Antibody substitutions against a bacterial nucleotidyl transferase domain protein

The surface this antibody Fv covers is the end of a helix and the loop that follows it, with a second helix and other loops at the rim. It mixes arginines, glutamates and hydrophobic side chains, and belongs to a bacterial polymerase nucleotidyl transferase domain-containing protein.

Target sequence: MNQSVAAKKELSSLTSSEREAVQEFARVLRERFGRMVREIILFGSRARGQGDRESDIDILIVMTNLSWEIKRTISELAAVENMKHGVLISTVRYNSATWENPVIKASPFGTAVREQGIWL

Starting design: VH: QVQLVQSGAEVKKPGASVKVSCKASGYTFTYDFINWMRQAPGQGLEWMGWIHTEFGVTTYADKFQGRVTFTLDTSISTAYMELSRLRSDDTAVYYCARDKYDPDIRTRILIWGQGTLVTVSS VL: DVVMTQSPLSLPVTLGQPASISCRSSQSLNPHSFWSQLHWYLQKPGQSPQLLIYEISNRASGVPDRFSGSGSGTDFTLKISRVEAEDVGVYYCMQDQPDLITFGQGTKLEIK

All structures and binding effects here are computed, not measured. Residues are numbered sequentially along each chain, not by an antibody scheme.

At the start, target R35 forms salt bridges with heavy-chain D99 and light-chain D96, while heavy-chain F33 and W50 lie against target R35 and M36. Target R32 meets heavy-chain H52 through its backbone and heavy-chain E54 through its charge. Each candidate is built on and compared with the running best, initially this design.

Is binding to the target preserved with heavy-chain F55M and light-chain S33K+D96L?

Prediction: No, it's reduced. Beforehand, heavy-chain F55 rests against target F33, E69 and I70, and light-chain S33 grazes target R38 and E39. The candidate cannot be placed reliably, so its contacts are unknown. Removing an acidic partner of target R35 is a plausible cost, though the three substitutions cannot be separated.

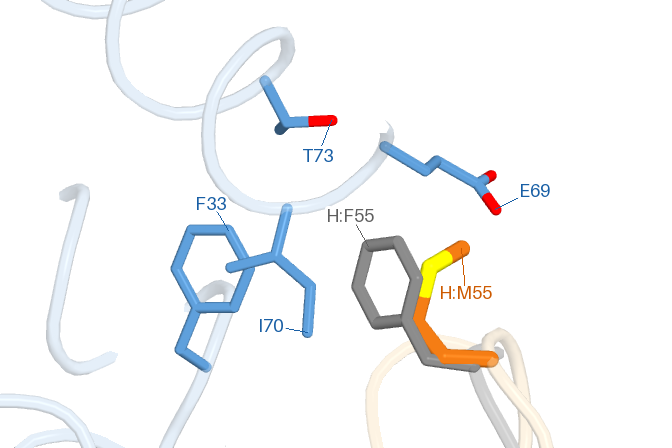
Heavy-chain F55M is overlaid on the earlier pose, with the old side chain gray, the new one orange, and target F33, E69, I70 and T73 blue. Here and below, any dashes link polar atoms that lie close in one sampled model; the text goes by what most predictions agree on, which may be fewer bonds.

Would heavy-chain F55K+Y101N be considered an affinity-maturing change?

Prediction: No, affinity stays flat. The lysine gives up the ring's packing and brings a positive charge near target R32. The asparagine trades packing against target E31 for hydrogen bonds to the backbone of target R30 and E31, and heavy-chain P103 reaches target R27 and E31. Gains and losses may cancel.

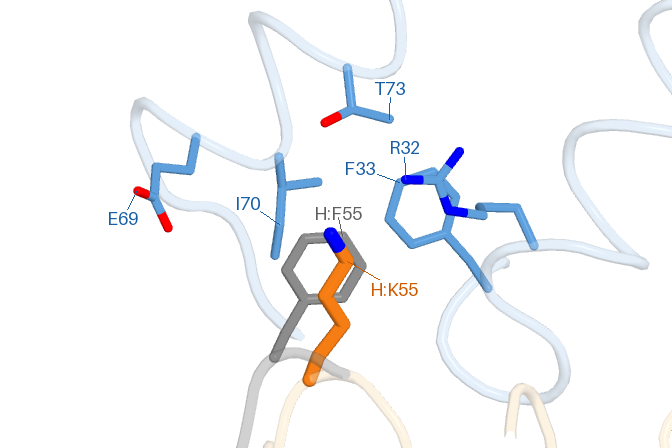
Heavy-chain F55K is shown with target R32, F33, E69, I70 and T73.

Judge the candidate with heavy-chain R106H and light-chain Q37K: does binding drop?

Prediction: No, it climbs, and this becomes the running best. Neither position touches the target steadily before or after, and heavy-chain W50 loses its contact with target R35. The contacts do not explain the gain.

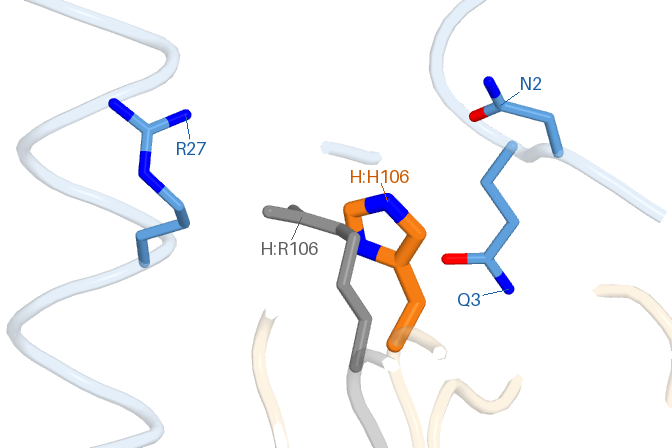
Heavy-chain R106H is shown with target N2, Q3 and R27.

How does heavy-chain D99E with light-chain F34W+W35Y change affinity?

Prediction: It probably leaves it unchanged. The longer acid keeps the salt bridge to target R35, and heavy-chain W50 returns to that arginine. Light-chain position 34 keeps target R30 but loses Q3. The tyrosine retains only target R35, giving up a hydrogen bond to the backbone of target V37 at no evident net cost.

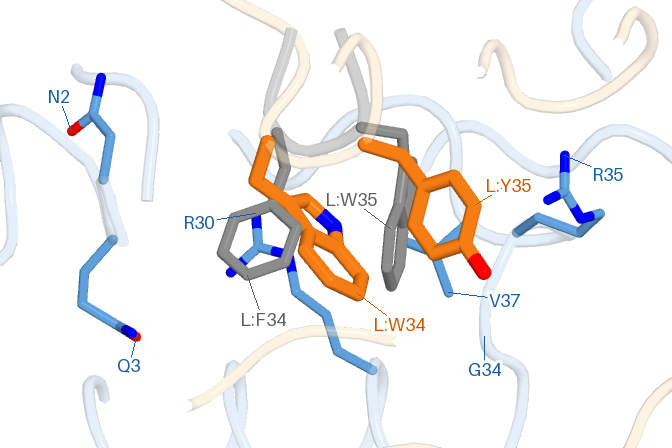
Light-chain F34W+W35Y is shown with target Q3, R30, G34, R35 and V37.

How would heavy-chain D99E+Y101F change the interaction?

Prediction: It likely wouldn't change it. Glutamate again pairs with target R35, suggesting that charge matters more than length here. The phenylalanine loses the tyrosine's contact with target E31 and heavy-chain R108 leaves target G34, while heavy-chain W50 and light-chain P98 gain contacts with target R35.

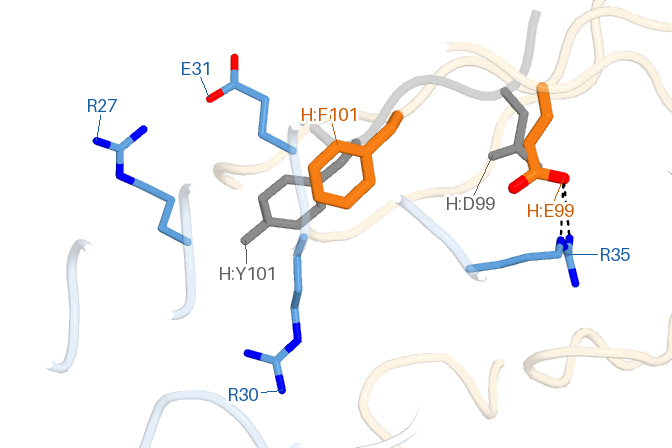
Heavy-chain D99E+Y101F is shown with target R27, R30, E31 and R35.

Would heavy-chain F33L+R108T with light-chain F34W help or hurt the interaction?

Prediction: Help, and all three enter the running best. The smaller leucine keeps target G34 and R35 but releases target F33 and M36. Threonine, just brushing target R35, replaces an arginine that lay against target G34, which may ease repulsion in this basic patch. Light-chain position 34 moves from target Q3 and R30 to W119. No substitution can claim the credit alone.

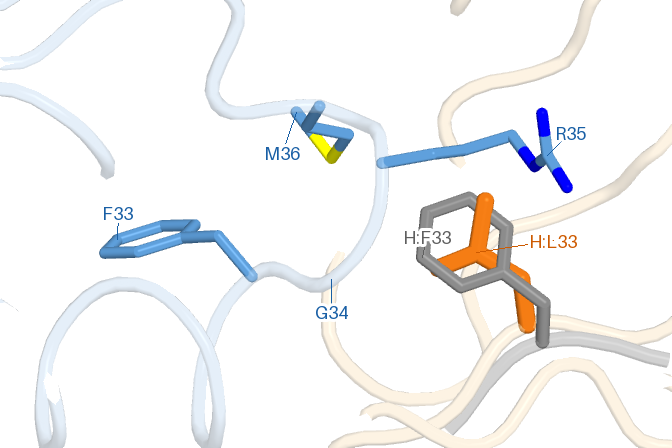
Heavy-chain F33L is shown with target F33, G34, R35 and M36.

Is binding preserved with heavy-chain L33F and light-chain W35F?

Prediction: No, it's greatly reduced. The restored heavy-chain ring regains target F33 and M36. The light-chain phenylalanine, lacking the indole NH, lies against target R35 where tryptophan had bonded to the backbone of target R38. The antibody shifts, parting heavy-chain H52 from target R32 and heavy-chain W50 from target M36. Local gains seem to come at the expense of the wider fit.

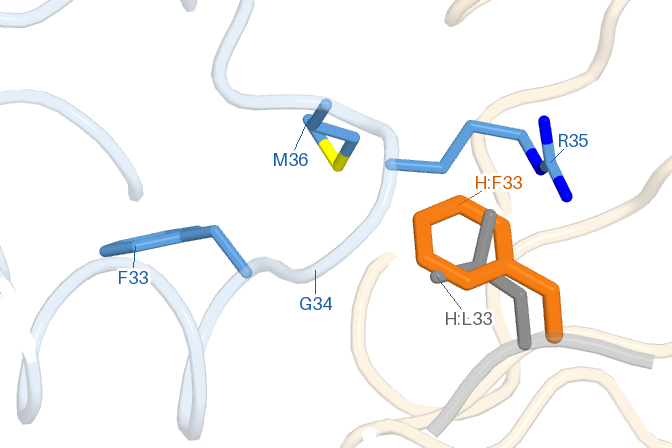
Heavy-chain L33F is shown with target F33, G34, R35 and M36.

Would light-chain W34F count as an affinity-maturing change?

Prediction: Yes, it matures affinity, and the running best takes back its original phenylalanine. The ring leaves target W119 for R30, while neighboring light-chain W35 recovers target G34 and R35. The smaller ring probably lets this loop settle better. By inference, the earlier three-part gain owes more to its heavy-chain pair.

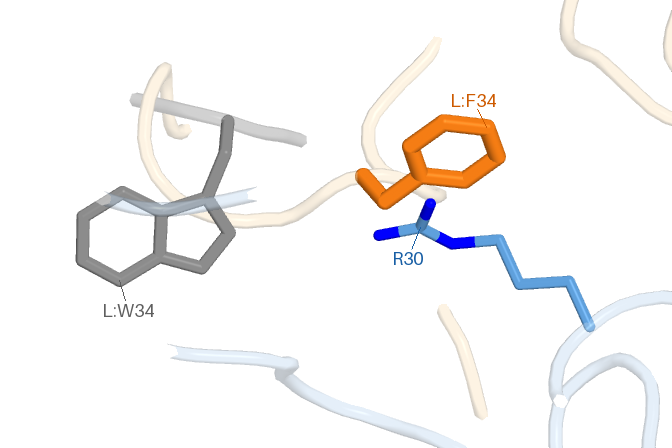
Light-chain W34F is shown with target R30, the old binder overlaid on the new pose.

Judge heavy-chain T108F with light-chain H32R: does binding drop?

Prediction: No, it holds steady. The phenylalanine touches target G34 but forfeits the hydrogen bond that threonine now makes to target R35. The arginine keeps histidine's contact with target W119 and adds hydrogen bonds to the backbone of target R114 and G117. Such bonds at the rim compete with water and may be worth little.

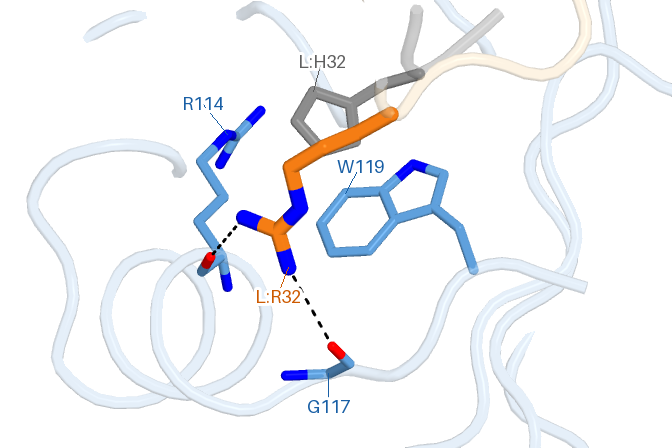
Light-chain H32R is shown with target R114, G117 and W119.

How does heavy-chain H52D change affinity?

Prediction: It probably lowers it sharply. Histidine hydrogen-bonds to the backbone of target R32 and nestles against target F33 and M36, whereas aspartate keeps only the methionine contact. A carboxylate cannot donate a hydrogen bond to a backbone carbonyl and is costly to bury, which likely explains so large a loss from one substitution.

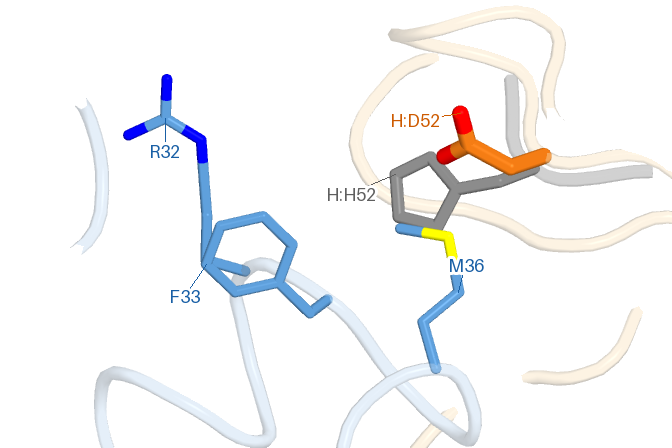
Heavy-chain H52D is shown with target R32, F33 and M36.

How would heavy-chain Y31D with light-chain I101W change the interaction?

Prediction: It likely wouldn't change it. Aspartate lies against target R32 as tyrosine did, without forming a salt bridge. Tryptophan makes fuller contact with target R35 than isoleucine, but the backbone of light-chain Q97 loses its hydrogen bond to that arginine, perhaps an even trade.

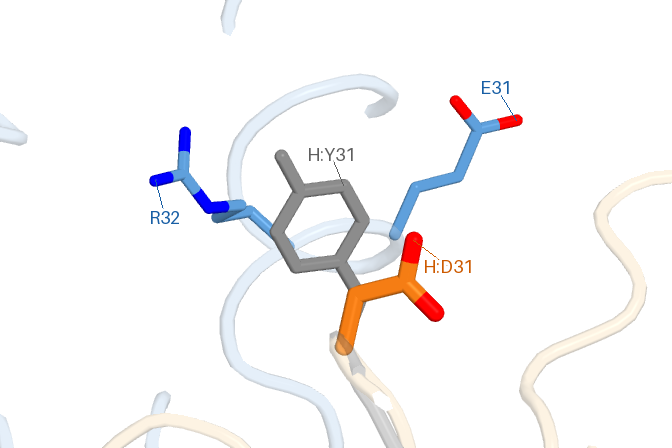
Heavy-chain Y31D is shown with target E31 and R32.

Would light-chain D96E help or hurt?

Prediction: Neither, really. Glutamate preserves the salt bridge to target R35 and adds some packing against it. As at heavy-chain position 99, either acid appears to serve.

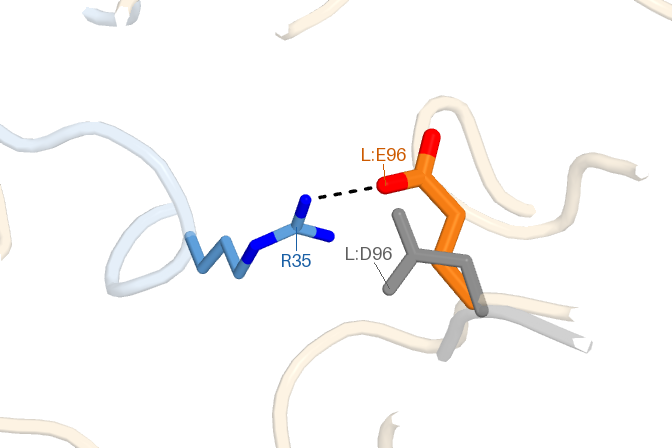
Light-chain D96E is shown with target R35.

Is binding preserved with heavy-chain H52F+Y101L?

Prediction: No, it's much reduced. Phenylalanine still covers target F33 and M36 but cannot bond to the backbone of target R32, and heavy-chain E54 loses its salt bridge there. Leucine keeps target R30 and loses E31. Since earlier candidates tolerate changes at heavy-chain position 101, the missing histidine is the likelier cause.

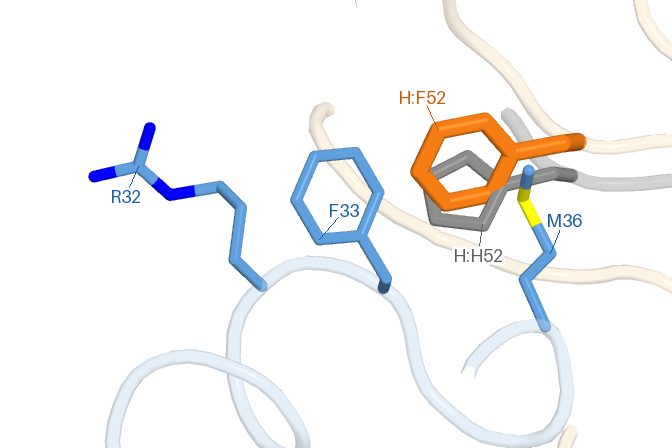
Heavy-chain H52F is shown with target R32, F33 and M36.

Would heavy-chain E54W+Y101W+T108Y be considered affinity-maturing?

Prediction: No, it erodes affinity. Each large ring finds partners: heavy-chain W54 bonds to target E69, heavy-chain W101 adds target R27, and heavy-chain Y108 bonds to the backbone of target R30 and G34. But the salt bridge to target R32 and threonine's bond to target R35 disappear, and these may be worth more.

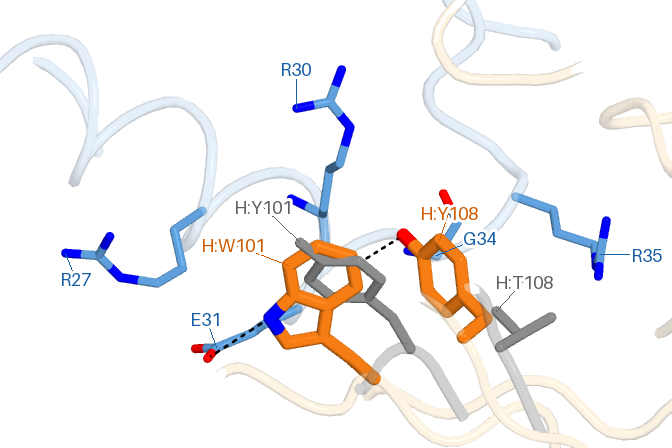
Heavy-chain Y101W+T108Y is shown with target R27, R30, E31, G34 and R35.

Judge heavy-chain H52Q+E54Q+D99W: does binding drop?

Prediction: Yes, it drops steeply. The glutamines keep neither the backbone bond nor the salt bridge to target R32, and tryptophan touches target R35 without balancing its charge. The antibody shifts, and heavy-chain W50 comes away from target R35 and M36. Loosening both arginines at once probably unseats it.

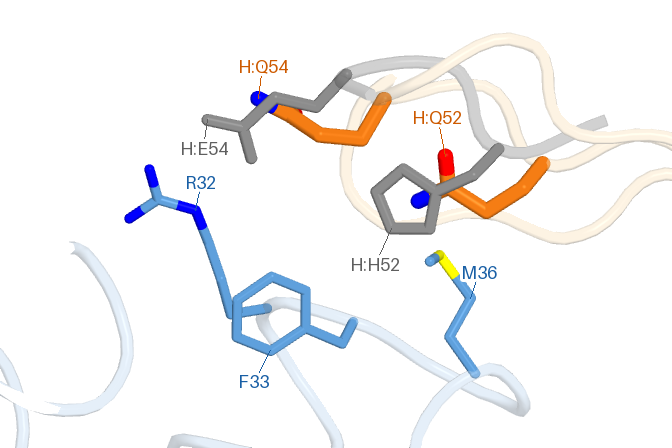
Heavy-chain H52Q+E54Q is shown with target R32, F33 and M36.

How does heavy-chain W50T+D99N change affinity?

Prediction: It probably lowers it a great deal. The short threonine loses tryptophan's hold on target R35 and M36. Asparagine, shaped like aspartate but neutral, only skims target R35 where there was a salt bridge. Either loss, or both, could be responsible.

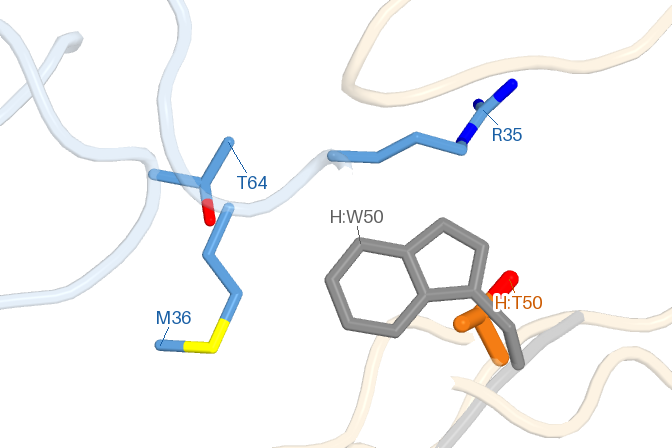
Heavy-chain W50T is shown with target R35, M36 and T64.

The overall best carries heavy-chain F33L+R106H+R108T and light-chain Q37K. It is predicted to bind far better than the start, with a confidently modelled interface.

Final design: VH: QVQLVQSGAEVKKPGASVKVSCKASGYTFTYDLINWMRQAPGQGLEWMGWIHTEFGVTTYADKFQGRVTFTLDTSISTAYMELSRLRSDDTAVYYCARDKYDPDIHTTILIWGQGTLVTVSS VL: DVVMTQSPLSLPVTLGQPASISCRSSQSLNPHSFWSKLHWYLQKPGQSPQLLIYEISNRASGVPDRFSGSGSGTDFTLKISRVEAEDVGVYYCMQDQPDLITFGQGTKLEIK

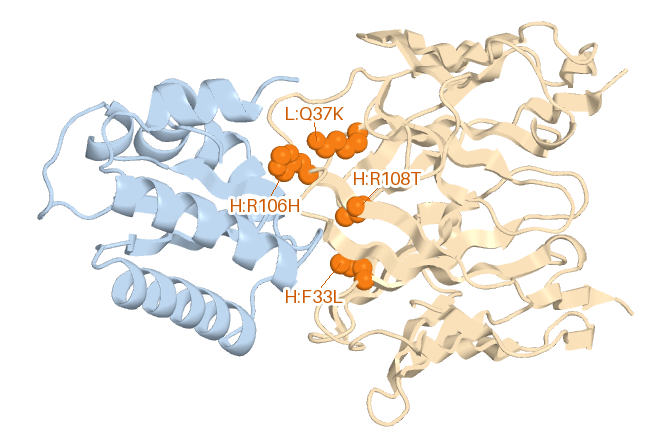
The whole final complex shows the target in pale blue, the binder in pale orange, and side chains that differ from the start as orange spheres.

So what does this target want from a binder? The predictions favor surrounding target R35 with acids at heavy-chain position 99 and light-chain position 96, either aspartate or glutamate, and with the broad ring of heavy-chain W50. At target R32 they favor heavy-chain H52, which combines a backbone hydrogen bond with nearby packing, supported by the acid of heavy-chain E54.

Around that core, they favor phenylalanine over tryptophan at light-chain position 34. Less certainly, because these changes come in groups, they favor light-chain W35 and the compact heavy-chain pair L33 and T108. Heavy-chain positions 31 and 101 and light-chain position 32 look more forgiving. The predictions argue against replacing heavy-chain H52, neutralizing the acids that face the target's arginines, or trading those pairings for aromatic bulk.